Biochemist: The target is a bacterial MPN domain-containing protein: MNVRIPKDGNGRIEGGLDIARIMRKILLRQNKLHRKKEYFWTIGLSVKNDIEYIELLTIGVLNKNNVDPVEVFNFTVAKKCKRIILCHNHPSGDTTPSLPDKHITQKIKKGAEVLNIELLDHLIICEGKEFSSFAALKLL

The starting antibody Fv, numbered sequentially along each chain, is: VH: QVQLVQSGAEVKKPGASVKVSCKAFGYTFTHYTIHWVRQAPGQGLEWVGWIVALIGKTNYAQKFQGRVTMTRDTSISTAYMELSRLRSDDTAVYYCARWNDIFNYLDIWGQGTMVTVSS VL: DIQMTQSPSSVSASVGDRVTIACRASESVDYYMNWYQQRPGKAPQLLIYATTLLKSGVPSRFSGSGSGTDFTLTINSLQPEDFATYYCQQSYSDESTFGGGTKLEIK

In silico complex, binder last:
């Protein structure tokens, strides 16, 4: 599902904080009950590192076996983007990557390599200011 | 307001050690990797290594392996670089810099710390 | 590690001139090439990342090009504040490396 990019998110992206800030705004559009769910997004970047699209892929409990790489890359291929960022939230506020998060990330990274698409990062956000970056943690 | 502030200049004798500090202001220290880069007088930039602020993982350039130790204290948002068994050719300005992990560049630099090694 | 060869080592030029600086990597770094400016007595500052993208606040007279192993920085219409030393950096590998630098001098 295509997500409307917030107005102040149409500038050049220069770092993980910029993405995390934008995605936190999108998360906070949800009411308090819905923010207790896990959302999984893909963010496609243009060659100029502008956000080309934000796509919501899943809502609720991530199934450890159910993230389909075809769905992850479908919009990326259609929009001819060569760079993507993954993002999901932890309702608990603890942004530490879980083992399922690591497995999903490695699976998507392998798919990206085959398609010549660059997986730049996987961000974990929450309602607070905290976020974590797979790239910054050297987990990518 | 985002900045990195380094400790002051040091004068050391050969064989000694030096520990340079780098304190972060205006951003969340644990969200980034800190790189260390040195520059001998009249010379170019030389990458020394990096430390992941959150978890303390390090990577050092091969020529410094065994002589450099990078640490951090997250409670005071400070990174450290210690270089041991100093030689005269370690005389340089030592910079810390914040790494942008998504786009892979050094975006904020400390002011530099001059380390002079002389007998 | 990846060796970075930067040329020329120095350039003398006048205000208004166009200057081109080259950087060659010993193996492909794809588009992971950055350019930094260092004024005397100051820390380096990022100009260009990902080969061609200007950092916020960098004047448009700076441009970058290249791919793989061969990269250039171009400064159109030099200004007095542009007299500095310029460094390329590959950020492809975990052990980042810099070029030897190009000193840009007036006259």
């Amino acid at each position: 599902m295509n997500v409307r990019i917030p107005k102040d998110g149409n500038g050049r992206i220069e770092g993980g904080l910029d993405i995390a800030r934008i995605m936190r705004k999108i998360l906070l559009r949800q009411n308090k009950l819905h923010r207790k769910k896990e959302y999984f997004w893909t963010i496609g970047l243009s060659v100029k590192n502008d956000i080309e699209y934000i796509e919501l892929l899943t809502i609720g409990v991530l199934n450890k076996n159910n993230v389909d790489p075809v769905e992850v890359f479908n919009f990326t291929v259609a929009k001819k983007c060569k760079r993507i960022i993954l993002c999901h939230n932890h309702p608990s506020g603890d942004t530490t990557p879980s083992l399922p998060d690591k497995h999903i990330t490695q699976k998507i990274k392998k798919g990206a390599e085959v398609l010549n698409i660059e997986l730049l990062d996987h961000l974990i956000i929450c309602e607070g200011k905290e976020f974590s970056s797979f790239a910054a943690l050297k987990l990518l | 307001q985002v900045q990195l502030v380094q400790s002051g200049a040091e004068v050391k004798k050969p064989g000694a050690s030096v520990k340079v500090s780098c304190k972060a202001f205006g951003y969340t220290f644990t969200h980034y990797t800190i790189h260390w880069v040195r520059q001998a007088p009249g010379q170019g930039l030389e990458w020394v290594g990096w430390i992941v602020a959150l978890i303390g993982k390090t990577n050092y350039a091969q020529k410094f392996q065994g002589r450099v130790t990078m640490t951090r204290d997250t409670s005071i948002s400070t990174a450290y670089m210690e270089l041991s068994r100093l030689r005269s050719d370690d005389t340089a300005v030592y910079y810390c810099a914040r790494w942008n992990d998504i786009f892979n560049y050094l975006d904020i630099w400390g002011q530099g710390t001059m380390v002079t090694v002389s007998s | 590690d990846i060796q970075m060869t930067q040329s020329p080592s120095s350039v003398s030029a006048s205000v208004g001139d166009r200057v081109t600086i080259a950087c060659r990597a010993s193996e492909s770094v794809d588009y992971y090439m950055n350019w930094y400016q260092q004024r005397p007595g100051k820390a380096p500052q990022l100009l260009i990342y990902a080969t061609t993208l200007l950092k916020s606040g960098v004047p448009s007279r700076f441009s970058g090009s290249g791919s793989g192993t061969d990269f250039t920085l171009t400064i159109n219409s030099l200004q007095p504040e542009d007299f500095a030393t310029y460094y390329c950096q590959q950020s492809y590998s975990d052990e980042s490396t810099f070029g030897g630098g190009t000193k840009l001098e007036i006259k």

Structural biologist: Every structure and outcome here is a prediction, and none rests on a binding measurement.

Biochemist: What does the first step, VH T33P in CDR-H1, do?

Structural biologist: It is predicted to be helpful and is kept. Threonine only grazes target A136 and K138, whereas proline rests against A136, and VH V52 now reaches target L137. The nonpolar ring probably suits this helical patch.

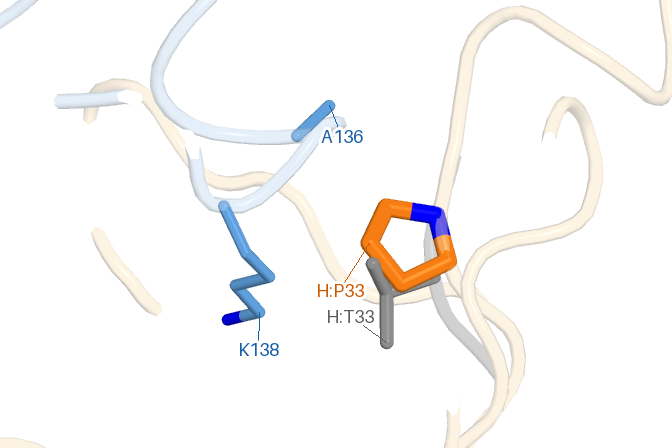
VH T33P beside target A136 and K138, with the old side chain gray, the new one orange and target residues blue. Only one of the repeated predictions is pictured each time, with dashes for its possible hydrogen bonds; only those that persist from model to model count as bonds in the text.

Biochemist: And VH I102T, in CDR-H3?

Structural biologist: That swap is predicted to be harmful, so isoleucine stays. It lies against target G15, G16, I85 and D121. Threonine still touches G15 and hydrogen-bonds to D121 and the G16 backbone, but loses I85. The polar bonds apparently cannot replace the hydrophobic fit.

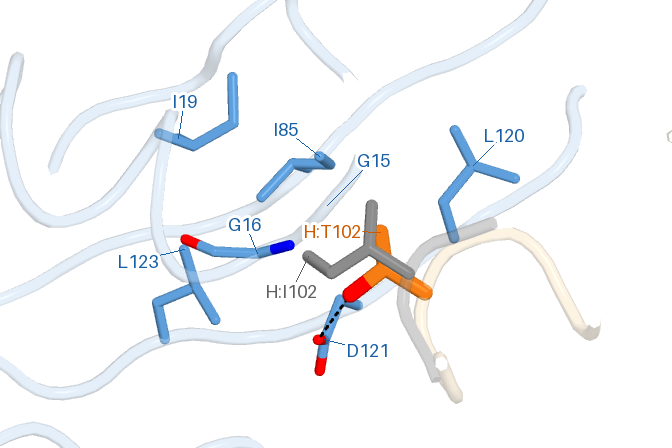
VH I102T near target G15, G16, I85 and D121.

Biochemist: What about VH L54I, in CDR-H2?

Structural biologist: It is predicted to be very harmful and is dropped. Leucine meets target L137, but with isoleucine the complex cannot be modelled reliably. Branching nearer the backbone may fit poorly, though no contacts are available to confirm that.

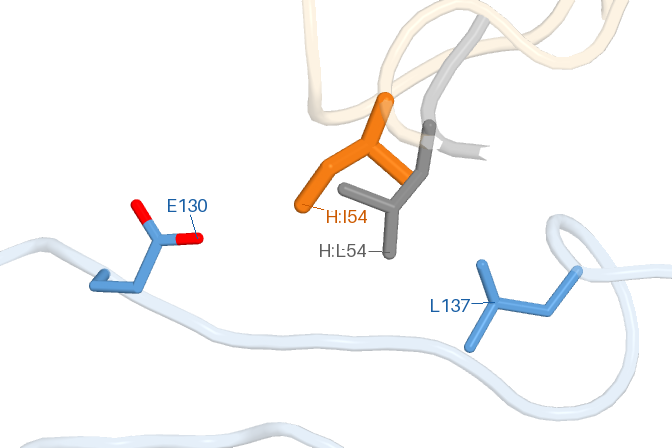
VH L54I near target E130 and L137.

Biochemist: How does VH F103Q, in CDR-H3, fare?

Structural biologist: This too is predicted to be very harmful, and phenylalanine stays. Its ring leans on target N49, while the glutamine variant has no trustworthy placement. A flexible amide may be a poor substitute for a broad nonpolar surface.

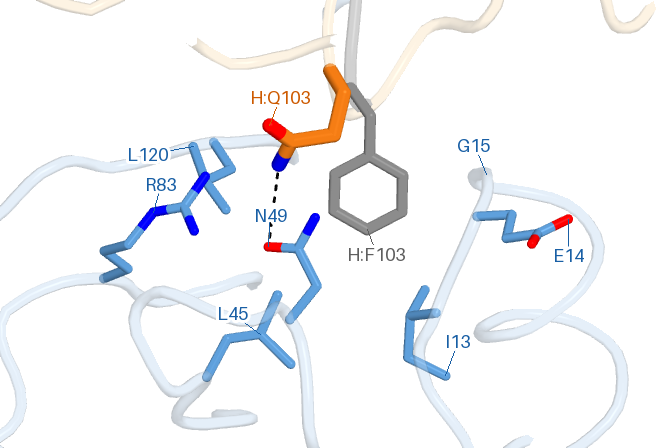
VH F103Q near target I13, E14, L45 and N49.

Biochemist: What happens with VL L53E, in CDR-L2?

Structural biologist: The step is predicted to be very harmful and is discarded. Leucine touches target K48 and N49; with glutamate, no convincing binding arrangement emerges. Removing water from a charged group may be costly, but the contacts leave the cause open.

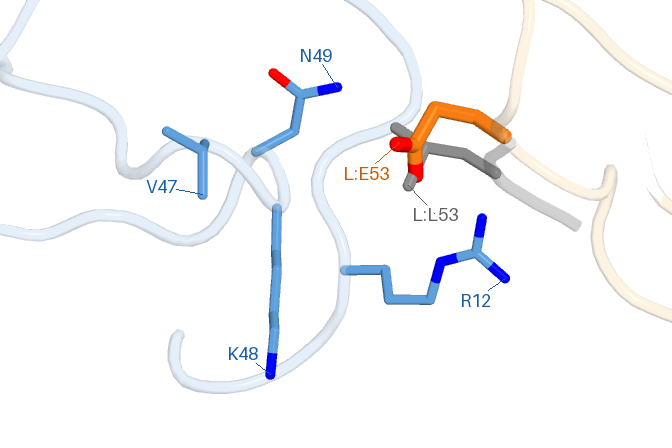
VL L53E near target R12, K48 and N49.

Biochemist: And VH I102R together with VL Y32T, in CDR-L1?

Structural biologist: The pair is predicted to be very harmful, and neither is kept. Beforehand, the isoleucine nestles by target G16 and I85, and the tyrosine hydrogen-bonds to target E118. Afterwards, the antibody's position is uncertain. Arginine in a partly hydrophobic site is a plausible culprit, but the effects cannot be separated.

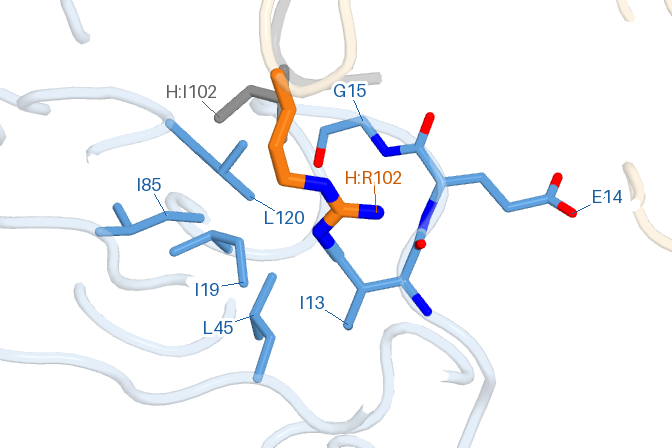
VH I102R near target I13, I19, I85 and L120.

Biochemist: What about VL Y32K with VL L54I, in CDR-L2?

Structural biologist: Together they are predicted to be helpful, and both carry forward. Lysine replaces tyrosine's hydrogen bond to target E118 with a salt bridge. VL residue 54, which only brushed target E14, now hydrogen-bonds through its backbone to target R12, while VH I102 loses touch with target G15. Charge pairing may explain the gain, but neither swap can take sole credit.

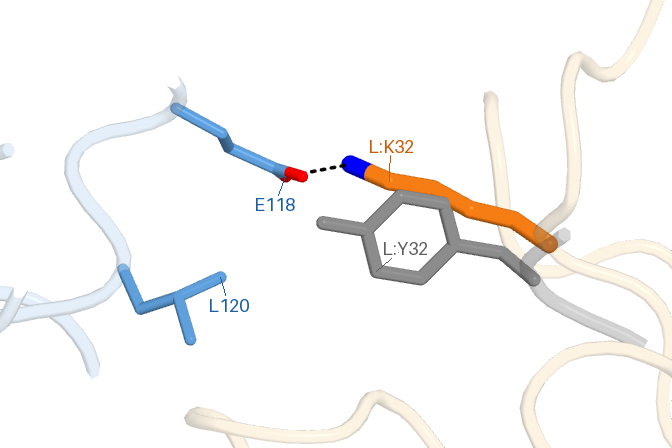
VL Y32K near target E118 and L120.

Biochemist: What does VL L53E do in this new background?

Structural biologist: Here it is predicted to be harmless, about level with the best design so far, and is not adopted. It trades leucine's contacts with target K48 and N49 for a salt bridge to R12. VH D101 also gains a hydrogen bond to the target's A136 backbone, and VL K55 settles against target E14. A swap's effect can evidently depend on its neighbours.

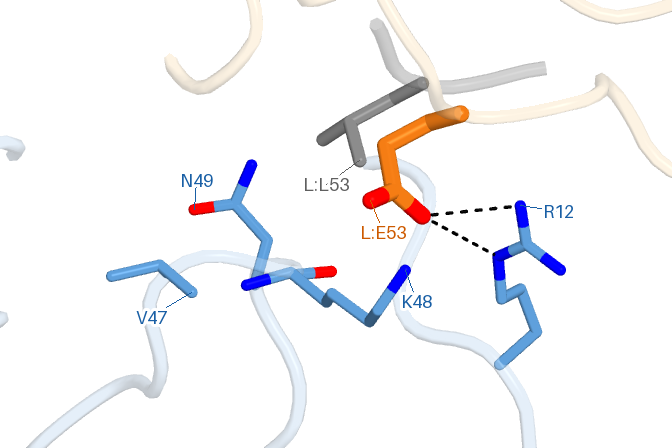
VL L53E beside target R12, K48 and N49.

Biochemist: And VL Y31M, in CDR-L1?

Structural biologist: Methionine is predicted to be harmful, so tyrosine remains. Tyrosine lies against target R83 and E118 and hydrogen-bonds to E118, whereas methionine finds no lasting contact. The site seems to favor a ring with a polar tip.

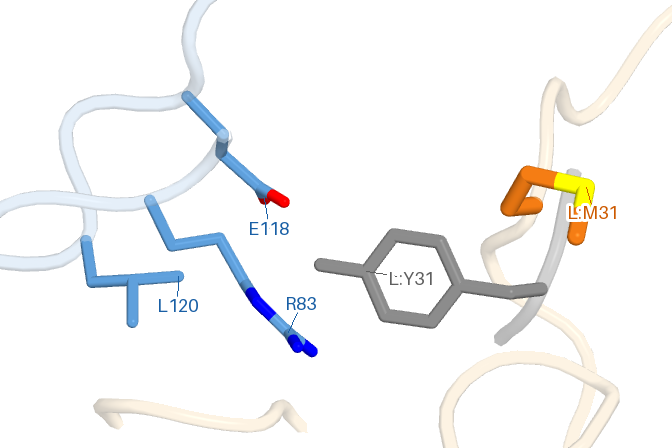
VL Y31M near target R83, E118 and L120.

Biochemist: How about VH H31F, in CDR-H1?

Structural biologist: It is predicted to be harmless, but brings no gain and is left out. Histidine touches target F131 and hydrogen-bonds to its backbone. Phenylalanine loses that bond but covers both E130 and F131, perhaps an even exchange.

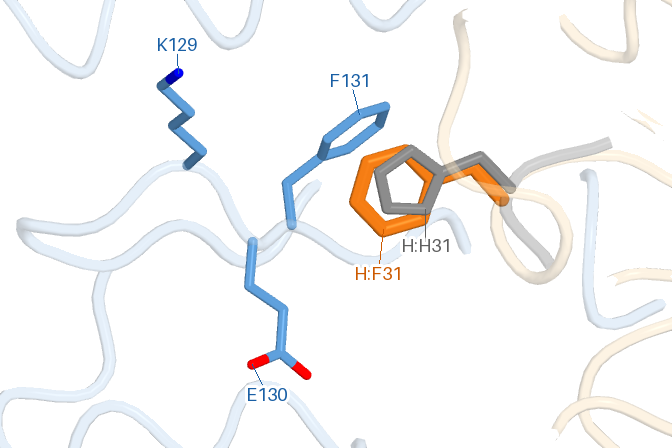
VH H31F near target K129, E130 and F131.

Biochemist: What comes of VL L53S?

Structural biologist: Serine is predicted to be helpful and joins the best design so far. It gives up leucine's contact with target K48 and only skims R12 and N49. Elsewhere, VH H31 gains a hydrogen bond to target E130, VH D101 leaves target A135 and A136 to bond with the G16 backbone, and VH N100 loses its bond to target E14. The local contacts do not explain the gain; a smaller residue may let the whole interface resettle.

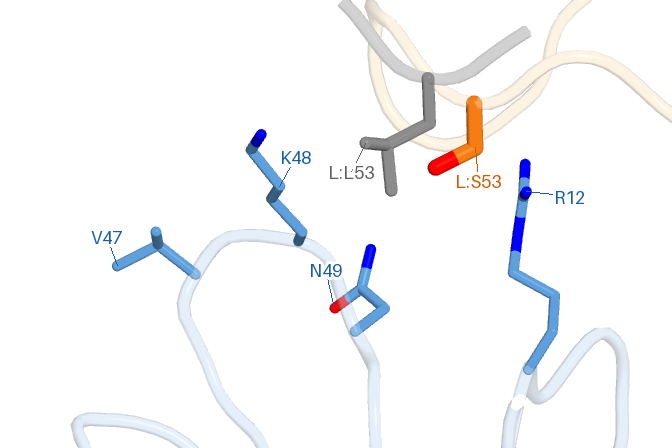
VL L53S near target R12, K48 and N49.

Biochemist: And VL I54L, restoring the original residue?

Structural biologist: The reversal is predicted to be harmless, with no real change, so isoleucine stays. The backbone bond to target R12 disappears, and leucine only grazes target E14. This suggests that VL Y32K supplied most of the earlier pair's benefit, although the background has since changed.

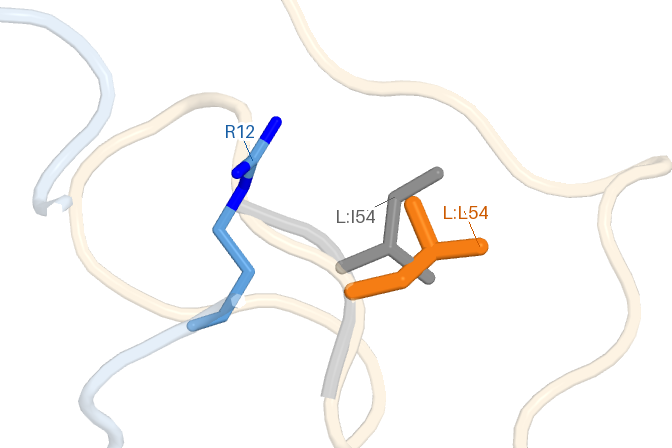
VL I54L near target R12.

Biochemist: What about VH V52I, in CDR-H2, with VH F103W?

Structural biologist: This combination is predicted to be harmful and is set aside. Isoleucine meets target L137 and K138 just as valine does. Phenylalanine touches target I13, E14 and N49; tryptophan spreads further to L45, R83 and L120 and bonds to the I13 backbone, while VL Y49 loses its own bond there. The larger ring may displace a useful neighbour, but either swap could be responsible.

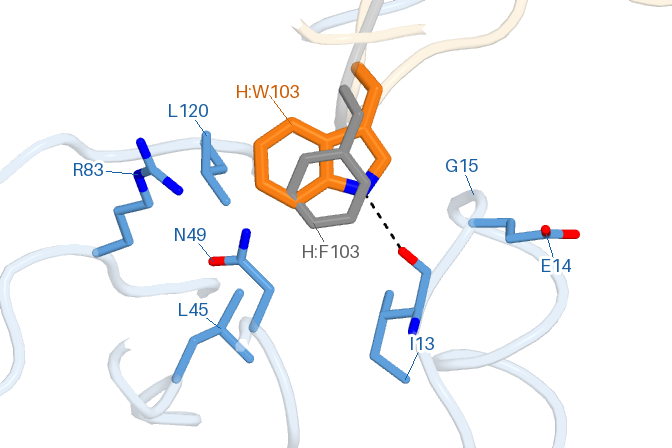
VH F103W near target I13, E14, L45, N49, R83 and L120.

Biochemist: How does VH H31T turn out?

Structural biologist: It is predicted to be helpful and is retained. Threonine still touches target F131 but lacks histidine's hydrogen bonds to E130 and the F131 backbone. Meanwhile, VL S53 gains a hydrogen bond to target N49, and VH D101 loses one to target S133. These contacts give no clear reason, though a compact residue may ease the overall fit.

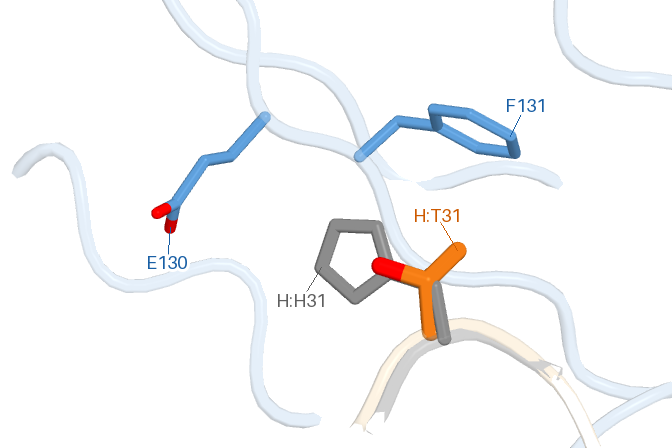
VH H31T near target E130 and F131.

Biochemist: And VH I102F combined with VL Y31D?

Structural biologist: That step is predicted to be very harmful, and both swaps are rejected. Phenylalanine keeps isoleucine's partners and adds target I13 and I19. Aspartate forms a salt bridge with target R83 but loses tyrosine's hold on E118, which it may repel. VH D101 also abandons target G16 for A135, A136 and K138, while VH W99 loses those alanines.

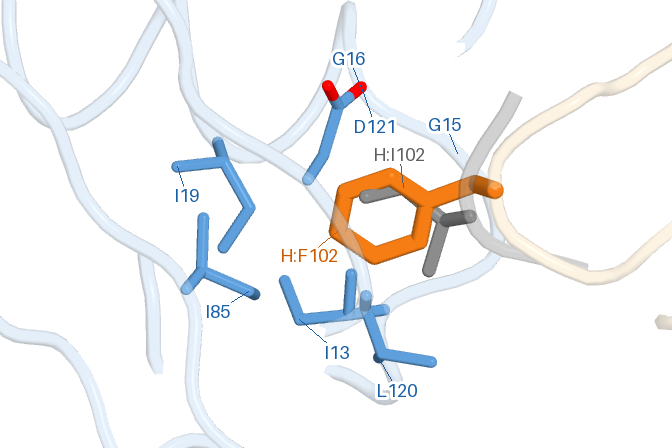
VH I102F near target I13, G16, I19, I85 and L120.

Biochemist: What does VH I102F do alone?

Structural biologist: Alone it is predicted to be harmful, though less so, and is not kept. Like isoleucine, it touches target G15, G16, I85, L120 and D121. However, VH W99 again leaves target A135 and A136, and VL S53 loses its bond to target N49. The ring's bulk probably shifts the antibody, and VL Y31D likely added damage in the pair.

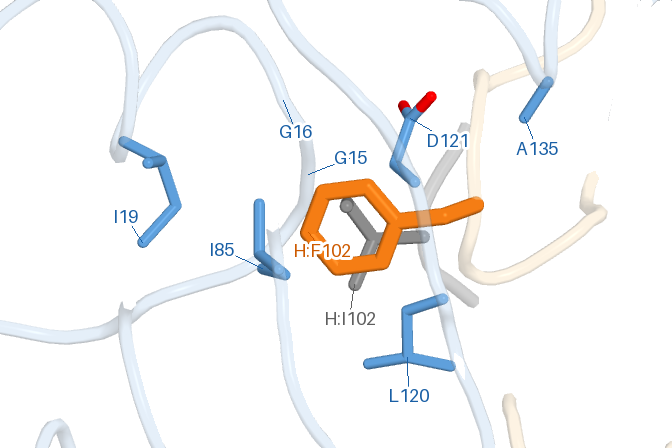
VH I102F near target G15, G16, I85, L120 and D121.

Biochemist: And VL S53I?

Structural biologist: Isoleucine is predicted to be harmful, so serine stays. The hydrogen bond to target N49 gives way to leucine-like contact with K48 and N49. VH D101 again moves from target G16 to A135, A136 and K138, and VH W99 loses the alanines. That supports the idea that a small residue here lets CDR-H3 sit better.

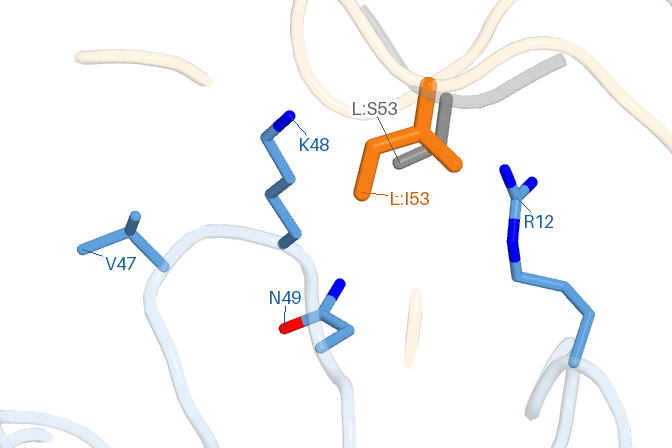
VL S53I near target R12, K48 and N49.

Biochemist: Which design is best overall?

Structural biologist: The one carrying VH H31T and T33P with VL Y32K, L53S and L54I. It is predicted to be far better than the start, and its interface is modelled with confidence: VH: QVQLVQSGAEVKKPGASVKVSCKAFGYTFTTYPIHWVRQAPGQGLEWVGWIVALIGKTNYAQKFQGRVTMTRDTSISTAYMELSRLRSDDTAVYYCARWNDIFNYLDIWGQGTMVTVSS VL: DIQMTQSPSSVSASVGDRVTIACRASESVDYKMNWYQQRPGKAPQLLIYATTSIKSGVPSRFSGSGSGTDFTLTINSLQPEDFATYYCQQSYSDESTFGGGTKLEIK

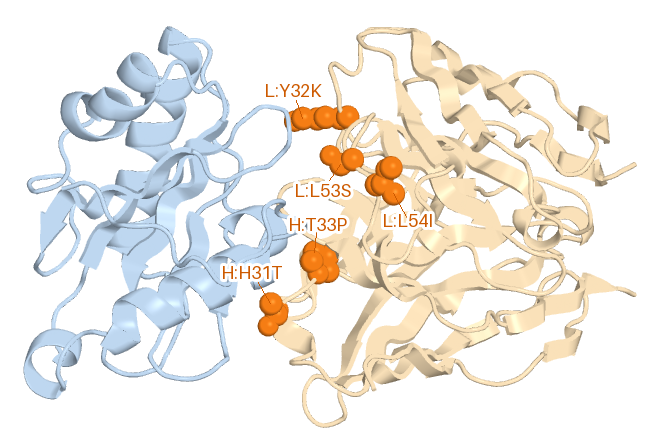
The final complex, with the target pale blue, the binder pale orange and side chains that differ from the start as orange spheres.

Biochemist: So what does this target want from a binder?

Structural biologist: The predictions favor a closely fitted hydrophobic centre in CDR-H3. That means isoleucine at VH 102, against target G15, G16, I85, L120 and D121, and phenylalanine at VH 103, against target I13, E14 and N49. Along target A135 to K138, they favor proline at VH 33 and leucine at VH 54, alongside VH W50, V52 and W99. A compact threonine suits VH 31, beside target F131.

From VL, they favor polar partners: tyrosine at 31 and probably lysine at 32 for target E118, and a small serine at 53 for target N49. VL K55 and S56 engage target E14, and VL D94 pairs with target K138, though no swap tests them.

They disfavor threonine or phenylalanine at VH 102, glutamine at VH 103, isoleucine at VH 54, larger residues at VL 53 and losing the VL 31 tyrosine. An added hydrogen bond or a broader contact is no guarantee of predicted improvement, so judge each swap by what happens across the whole interface.